# Shaping a minibinder against a phosphotyrosine protein phosphatase domain

The target is a phosphotyrosine protein phosphatase I domain-containing protein from unclassified Desulfuromonadales: MKQRALFLCTDGSCLSPMAAALVNLDFGDRLQTFCAAVTLSSLDPHAAAVTAELGIDIARLAPAPLNHYEREPFDYVITLSDQATDRCPLYFGGVKRQPMSFSDPSLTKGSEEQILAAFRATRDILRQQLGDFFRQQLAQQ

The starting binder has 63 residues: SREELEDELGIYQRALAHYQEQYSEYLQGKAPELSEKDVAFIIEMIAKFSGDIAEVKRALAAQ

Predicted complex (target, then binder):
């Protein structure tokens, strides 16, 4: 039996597709993952690059606009930015609505190497914190 | 398959319970942040998932 988890970020360019892919990698036997954005944008190539280092092709993930999922059931709705938390409609929810805000690595200035390092750090923090959260949630069941 | 139908039933039952609790809190005056439009959507979702549950139960009975 798989529970359903939706990851929502502001623009869908990195945080929600990375989160959905990382949770699918670690928990795909227990969770089905989905990604959405309040206002869709193009996938950031740095997000694609750092997830590819783990063997994940997030370019195949198609984040949906928020309203695509509003009539669908979810066990978890995870909002990945303060803006996503504030703009997610109150009726839009899973059984558990969990804010978990992360810094936007696309704001990093510097060399290509420094930008990729920021995206790797975000990838690793997402994996650790979402992993801790779902290990705890799934263990309580 | 039967397993797939039972999984769908569980998903729909949890969703229905969630929206029923939201509506119950609204009726008790415990959800002042909900607009009339929000409440209309919640009522619609209660009806939708009740129908989905009935449909899955009919499919299970036909197994």
């Amino acid at each position: 039996m798989k529970q359903r988890a939706l990851f929502l970020c502001t623009d869908g360019s990195c945080l929600s597709p990375m989160a959905a892919a990382l949770v699918n990698l670690d928990f795909g036997d227990r969770l089905q993952t989905f990604c959405a954005a309040v206002t869709l944008s193009s996938l950031d190539p740095h997000a694609a690059a750092v997830t590819a280092e783990l063997g994940i092709d997030i370019a195949r993930l198609a984040p949906a606009p928020l309203n695509h999922y509003e009539r669908e059931p979810f066990d978890y709705v995870i909002t990945l930015s303060d803006q996503a938390t504030d703009r997610c409609p109150l009726y839009f929810g899973g059984v558990k609505r969990q804010p978990m805000s992360f810094s936007d690595p696309s704001l990093t200035k510097g060399s290509e190497e420094q930008i990729l390092a920021a995206f790797r750090a975000t990838r690793d923090i997402l994996r650790q914190q979402l992993g801790d959260f779902f290990r705890q949630q799934l263990a309580q069941q | 398959s039967r397993e797939e139908l039972e999984d769908e039933l569980g998903i729909y039952q949890r969703a229905l319970a969630h929206y029923q609790e939201q509506y119950s809190e609204y009726l008790q005056g415990k959800a002042p942040e909900l607009s009339e439009k929000d409440v209309a959507f919640i009522i619609e979702m209660i009806a939708k998932f009740s129908g989905d549950i009935a449909e899955v139960k009919r499919a299970l009975a036909a197994q």

Two binder helices and their connecting loop face a site made mostly of target loops. It includes Glu70 to Asp75, Pro89 to Gly94, and Met1 and Arg4. All structures and outcomes here come from computational prediction and assessment of the interface, not from measurement. Each variant is compared with its parent, the best design so far.

## The first helix and the connecting loop

What happens with arginine in place of both Tyr12, which rests on target Pro73, and Glu33, which rests on target Leu90? The pair is predicted to be helpful, and the variant becomes the parent. Arg12 only grazes Pro73 and Arg33 stays against Leu90, while binder Ile11 extends its contacts to target Phe74 and Asp75. The first helix may sit better, but neither mutation can be credited alone.

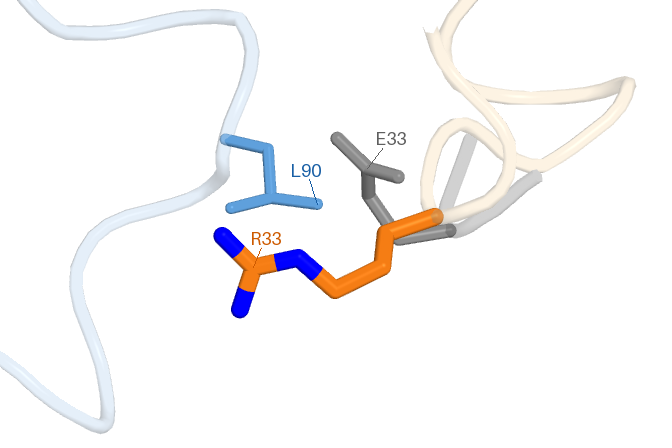
Arginine replaces binder Glu33 beside target Leu90, with the old side chain gray, the new one orange and target residues blue. Only one of the repeated predictions is pictured each time, with dashes for its possible hydrogen bonds; only those that persist from model to model count as bonds in the text.

Arg14 forms a salt bridge with target Asp75, and Asp38 lies against target Tyr91. How does the binder fare with tyrosine in place of Arg14 and asparagine in place of Asp38? The prediction is that this is very harmful, and the parent stays. No reliable bound arrangement emerges. Tyrosine cannot supply the charge that paired with Asp75, though either mutation could be responsible.

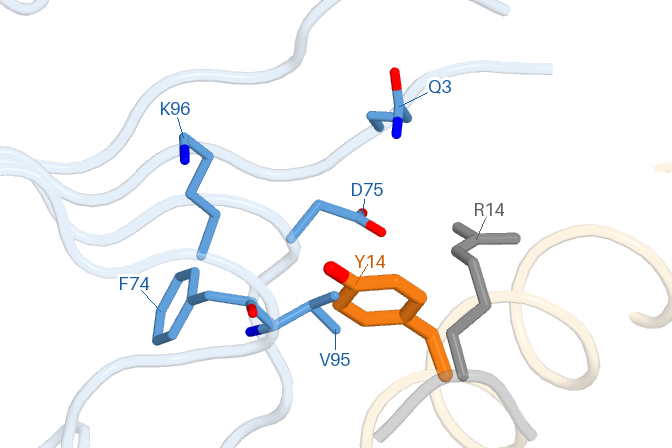
Tyrosine replaces binder Arg14 near target Asp75, Val95 and Lys96, with the variant overlaid on the parent's pose.

Ile11 touches target Arg4 and Pro73 to Asp75, while His18 touches target Gly94 and Val95 and hydrogen-bonds to the Gly94 backbone. What of methionine in place of Ile11 and glutamine in place of His18? These are predicted to be helpful together, and both are carried forward. Met11 keeps Arg4 and Pro73, and Gln18 keeps Gly94. Binder Arg12 now packs on Pro73 and forms a salt bridge with target Glu72, while binder Tyr19 reaches target Gly93. The flexible replacements may let the helix resettle, outweighing losses that include the Arg14 salt bridge.

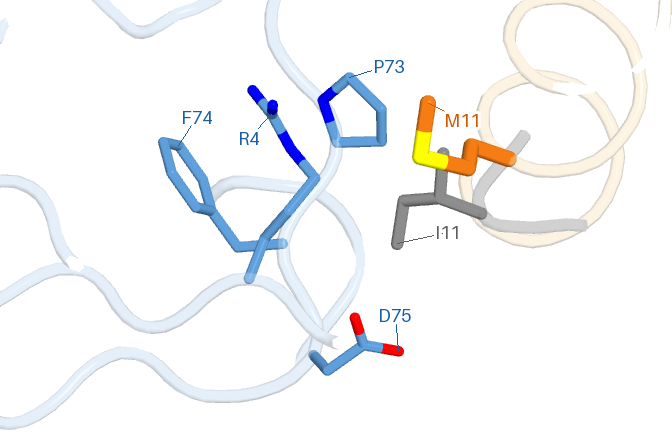
Methionine replaces binder Ile11 near target Arg4, Pro73, Phe74 and Asp75.

Ala15 sits against target Pro73. What does leucine in place of Ala15 do? It is predicted to be very harmful, so alanine stays. Leu15 touches both Pro73 and target Gly93, but binder Met11 loses target Arg4, and binder Arg12 loses Glu72 and Pro73. The larger side chain probably props the helix away from its other partners.

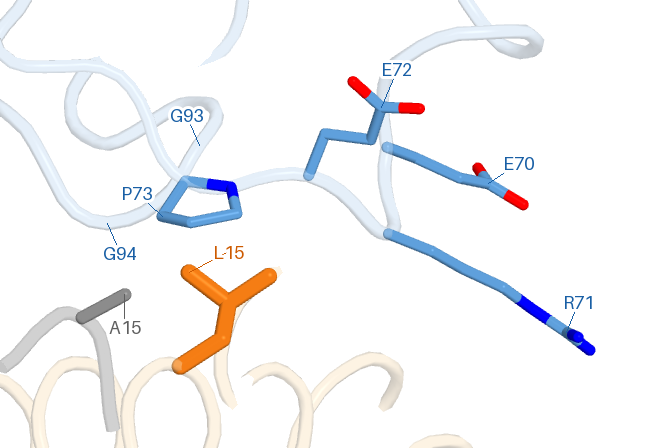
Leucine replaces binder Ala15 near target Pro73, Gly93 and Gly94.

And lysine in place of Ala15, again at target Pro73, with tryptophan in place of Leu34, which touches target Tyr91? This variant is also predicted to be very harmful and is dropped. The binder cannot be placed with confidence. Crowding at position 15 would fit the leucine result, although the bulky tryptophan may contribute.

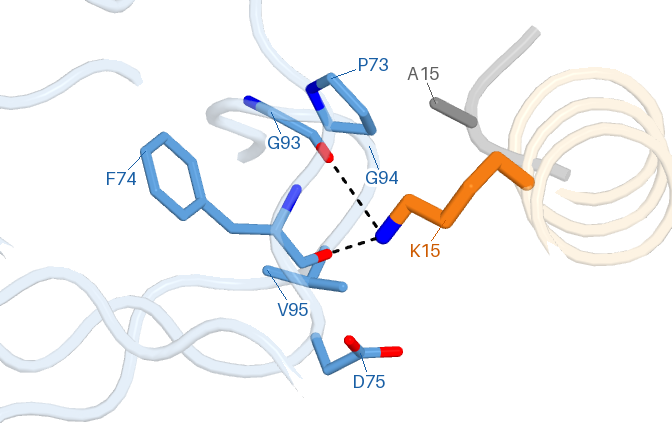
Lysine replaces binder Ala15 near target Pro73, Asp75 and Gly94.

Arg33 now lies close to target Lys96, another positive charge. What follows from glutamate in place of Arg33, restoring the starting residue? The reversal is predicted to be helpful and gives the new parent. Glu33 packs on target Leu90, and relief of repulsion from Lys96 is the likely benefit. A mutation that arrives in a successful pair need not be useful itself.

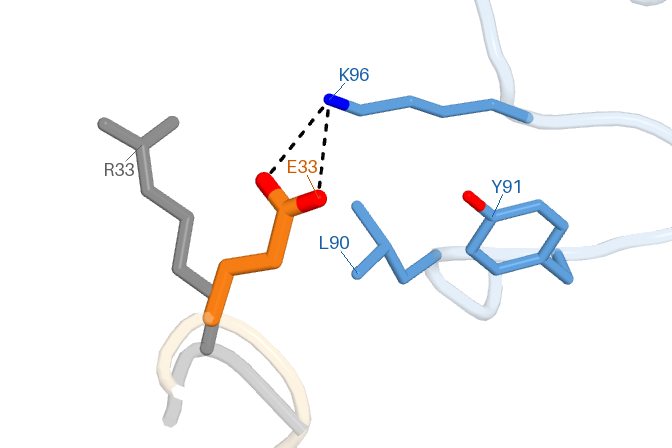
Glutamate replaces binder Arg33 near target Leu90, Tyr91 and Lys96.

## The second helix and the flanks of the site

Lys48 forms a salt bridge with target Glu70 and lies against target Arg71, despite their like charges. Asp52 forms a salt bridge with that same arginine. What about tryptophan in place of Lys48 and glutamate in place of Asp52? The combination is predicted to be very harmful and is not kept. Trp48 still packs on Arg71, but Glu52 finds no stable partner. Both salt bridges disappear, as does the one from binder Arg12, which probably costs more than removing the repulsion saves.

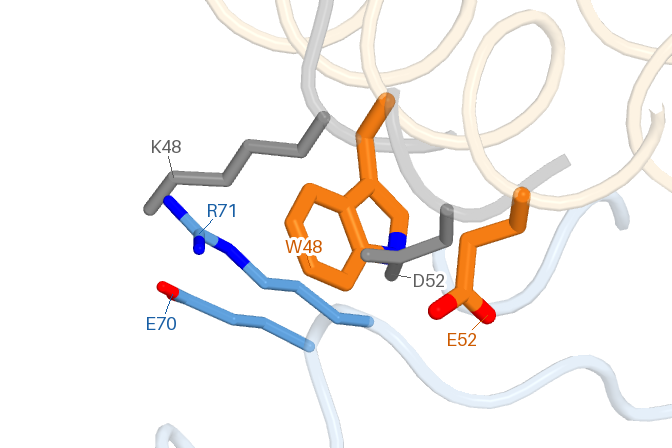
Tryptophan and glutamate replace binder Lys48 and Asp52 near target Glu70 and Arg71.

Asp7 brushes target Met1, and Leu34 packs on target Leu90 and Tyr91. How do asparagine in place of Asp7 and lysine in place of Leu34 compare? They are predicted to be very harmful, leaving the parent unchanged. Asn7 packs on Met1, but Lys34 scarcely reaches Leu90, and binder Glu33 and Asp38 both lose their hold on it. A charged side chain probably suits this hydrophobic patch poorly, though its effect is not isolated.

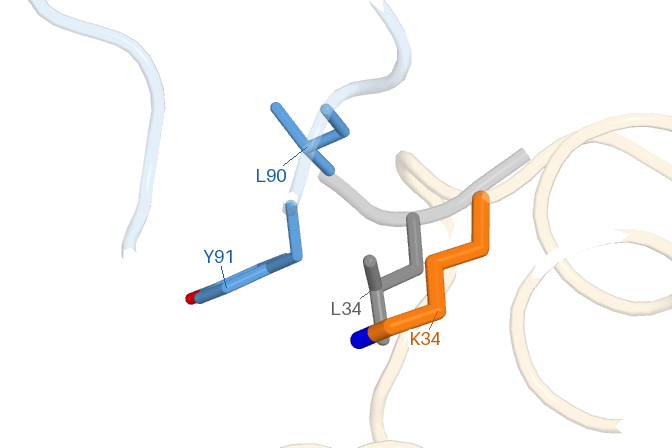
Lysine replaces binder Leu34 beside target Leu90 and Tyr91.

Gln18 rests on target Gly94, and Asp38 hydrogen-bonds to the backbone of target Leu90. What comes of isoleucine in place of Gln18 and leucine in place of Asp38? The pair is predicted to be very harmful and is set aside. The model finds no dependable binding position. Leucine's side chain cannot make the hydrogen bond, which is one possible cause.

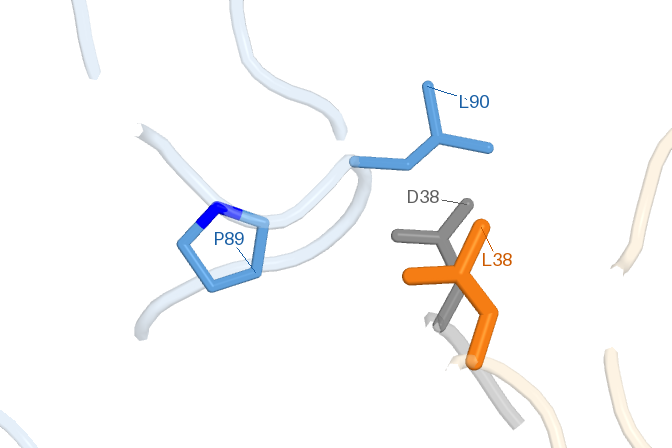
Leucine replaces binder Asp38 near target Pro89 and Leu90.

## Around target Pro73, Gly93 and Gly94

Arg12 pairs with target Glu72, and both it and Ala15 touch target Pro73. What is the effect of lysine in place of Arg12 and isoleucine in place of Ala15? This variant is predicted to be very harmful, so the parent stands. Lys12 keeps the charge but loses the salt bridge, only brushing target Arg71. Ile15 still touches Pro73, while binder Tyr19 loses its packing on target Gly93. Lysine's shorter reach, bulk at position 15, or both may be responsible.

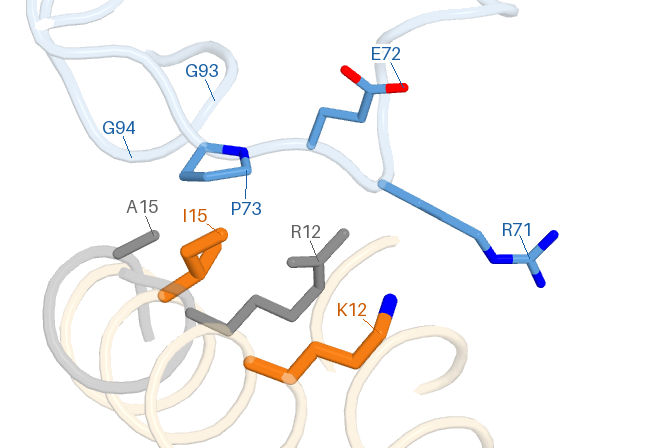
Lysine and isoleucine replace binder Arg12 and Ala15 near target Arg71, Glu72 and Pro73.

Phe49 spans target Arg71, Glu72 and Pro73, while Gln18 meets target Gly94. What happens with phenylalanine in place of Gln18 and valine in place of Phe49? Together they are predicted to be very harmful, and neither is retained. Phe18 adds contacts with target Tyr91 and Val95, but Val49 has no lasting contact, and binder Ala15 leaves Pro73. Valine is probably too short to stand in for the ring.

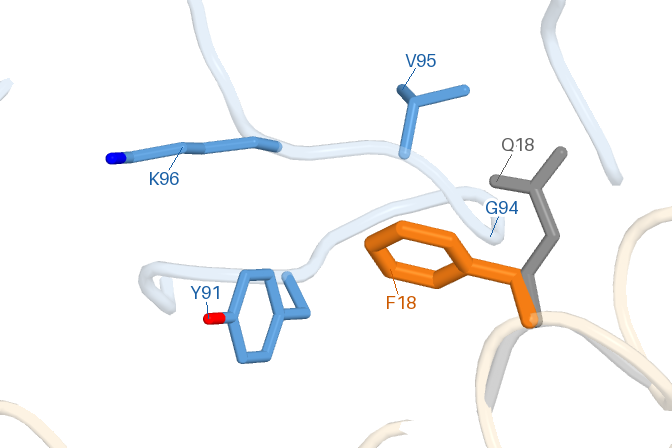
Phenylalanine replaces binder Gln18 near target Tyr91, Gly94 and Val95.

What about arginine in place of Glu33, at target Leu90, with leucine in place of Phe49, at target Arg71 to Pro73? The result is predicted to be very harmful, and the variant is discarded. Its placement on the target is uncertain. Arginine has already compared poorly with glutamate at position 33, and losing the ring may compound that.

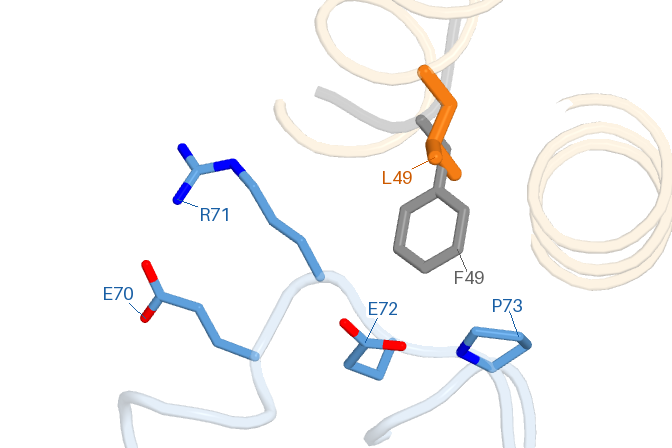
Leucine replaces binder Phe49 near target Glu70 to Pro73.

Tyr19 packs on target Tyr91, Gly93 and Gly94, and hydrogen-bonds to the backbone of both glycines. How does phenylalanine in place of Tyr19 fare alongside methionine in place of Glu33, the neighbor of target Leu90? This pairing is predicted to be very harmful and goes no further. Phe19 preserves the packing but loses both hydrogen bonds, and Met33 hardly meets Leu90. The missing hydroxyl is a plausible cause, although the two mutations cannot be separated.

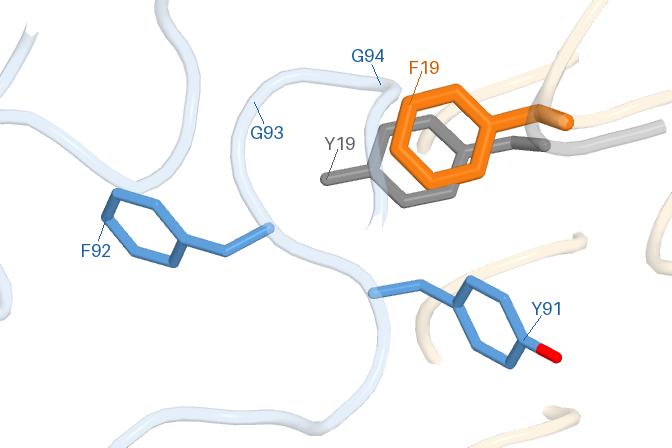
Phenylalanine replaces binder Tyr19 beside target Tyr91 to Gly94.

What does arginine in place of Tyr19 do on its own, at those same target residues? It is predicted to be very harmful, and tyrosine remains. Arg19 hydrogen-bonds to the backbone of target Tyr91, but the binder shifts. Its Arg12 loses the salt bridge, and its Gln22 loses Tyr91. The position seems to need both a flat ring and a well-placed hydroxyl.

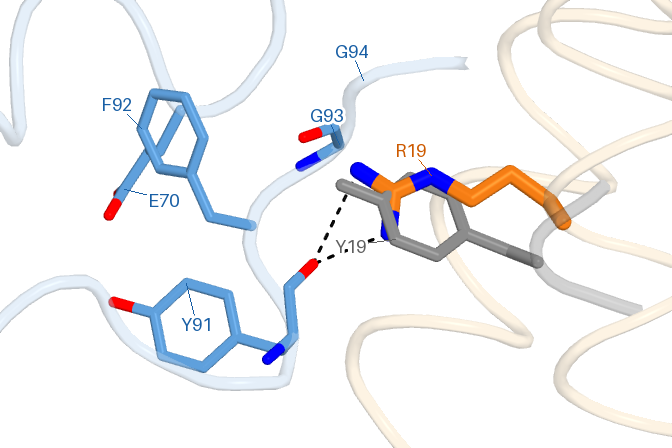
Arginine replaces binder Tyr19 near target Tyr91, Gly93 and Gly94.

And leucine in place of Phe49 alone, against target Arg71 to Pro73? This is predicted to be harmful, though less so than when paired with Arg33, and phenylalanine stays. Leu49 touches only Arg71, and binder Arg12 loses Glu72 and Pro73. As with valine, a smaller hydrophobic side chain apparently cannot cover this stretch.

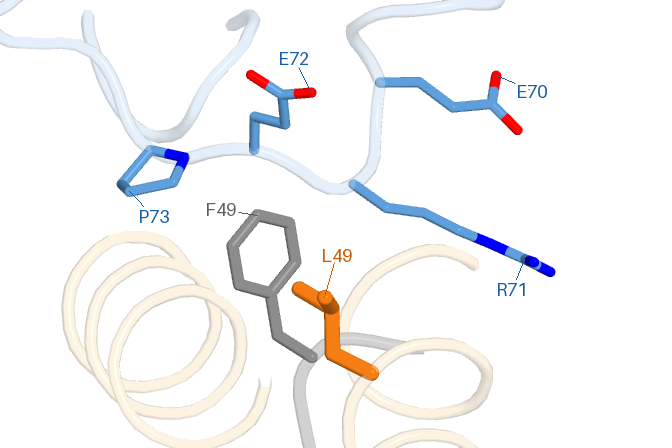
Leucine alone replaces binder Phe49 near target Arg71, Glu72 and Pro73.

## The binder loop and its partners in the helices

Leu34 lies on target Leu90 and Tyr91, and Met45 on target Glu70. What follows from tryptophan in place of Leu34 and glutamate in place of Met45? The two are predicted to be very harmful and are left behind. Trp34 keeps both contacts, while Glu45 only skims Glu70 and target Gly93. Exchanging methionine's packing for an acid beside another acid may explain the loss, but tryptophan could share the blame.

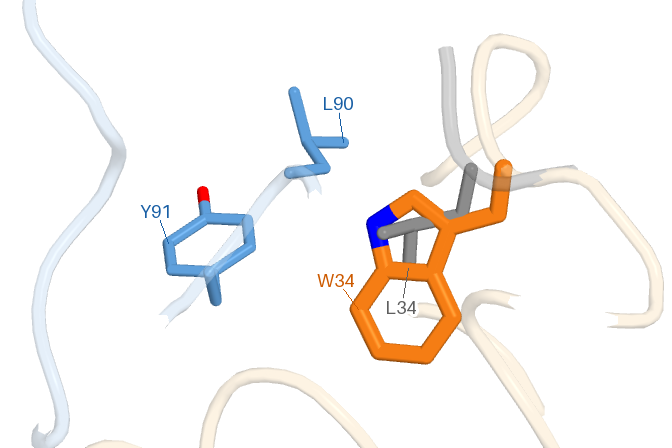
Tryptophan replaces binder Leu34 beside target Leu90 and Tyr91.

Met11 packs on target Arg4 and Pro73, and Glu33 on target Leu90. What about arginine in place of Met11 and histidine in place of Glu33? They are predicted to be harmless, with no real gain, so the parent is kept. Arg11 holds both contacts and adds target Met1, while His33 lightly touches Leu90 and Tyr91. Arginine's long chain may pack much like methionine's, with the extra contact offsetting repulsion from Arg4.

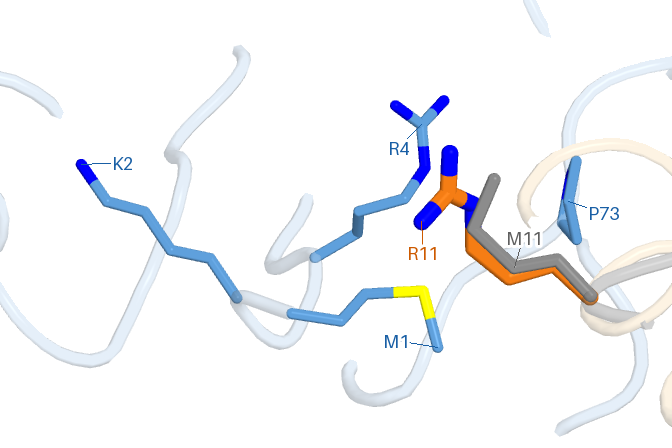
Arginine replaces binder Met11 near target Met1, Arg4 and Pro73.

Arg12 engages target Glu72 and Pro73, and Leu34 covers target Leu90 and Tyr91. How does the binder respond to histidine in place of Arg12 and tyrosine in place of Leu34? The exchange is predicted to be very harmful, and the parent remains. No trustworthy complex is found. Histidine is shorter than arginine and mostly uncharged, so it may miss Glu72, but no contacts are available to settle the cause.

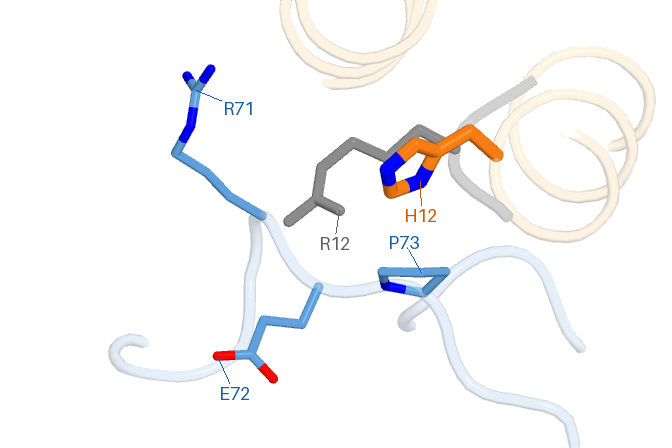
Histidine replaces binder Arg12 near target Arg71, Glu72 and Pro73.

## The whole interface

The best design is the variant that restores Glu33. It differs from the start by Met11, Arg12 and Gln18, is predicted to be far better, and has a confidently modelled interface.

Its sequence is: SREELEDELGMRQRALAQYQEQYSEYLQGKAPELSEKDVAFIIEMIAKFSGDIAEVKRALAAQ

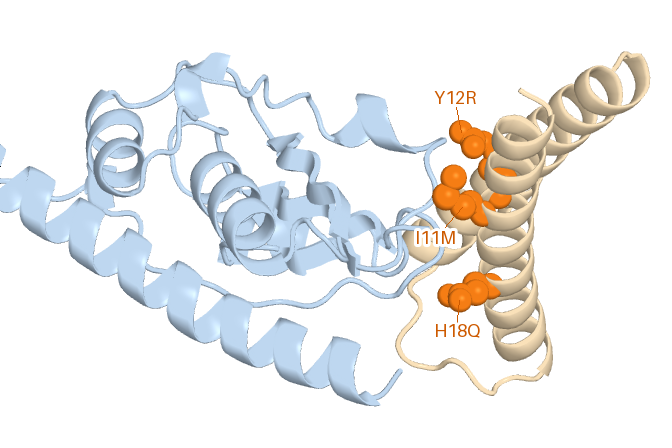
The final complex shows the target in pale blue and the binder in pale orange, with side chains that differ from the start as orange spheres.

The predictions favor a binder that surrounds target Pro73 with a long side chain at position 11, arginine at 12, a small alanine at 15 and phenylalanine's broad ring at 49. They also favor Tyr19, whose ring and hydroxyl suit the exposed backbone of target Gly93 and Gly94, with Gln18 alongside. At target Leu90 and Tyr91, the preferred binder residues are a hydrophobic Leu34, hydrogen-bonding Gln22 and Asp38, and glutamate over arginine at 33.

Salt bridges complete the modelled interface, joining binder Arg12 to target Glu72, Arg14 to Asp75, Lys48 to Glu70 and Asp52 to Arg71. The clearest things to avoid, each tested alone, are added bulk at binder position 15, arginine at 19 or 33, and a smaller side chain at 49. Paired mutations also suggest caution about breaking the salt bridges, replacing Leu34 or Asp38, or putting an acid at 45. Throughout, the predictions favor side chains that let their neighbors stay seated over those that merely add contacts of their own.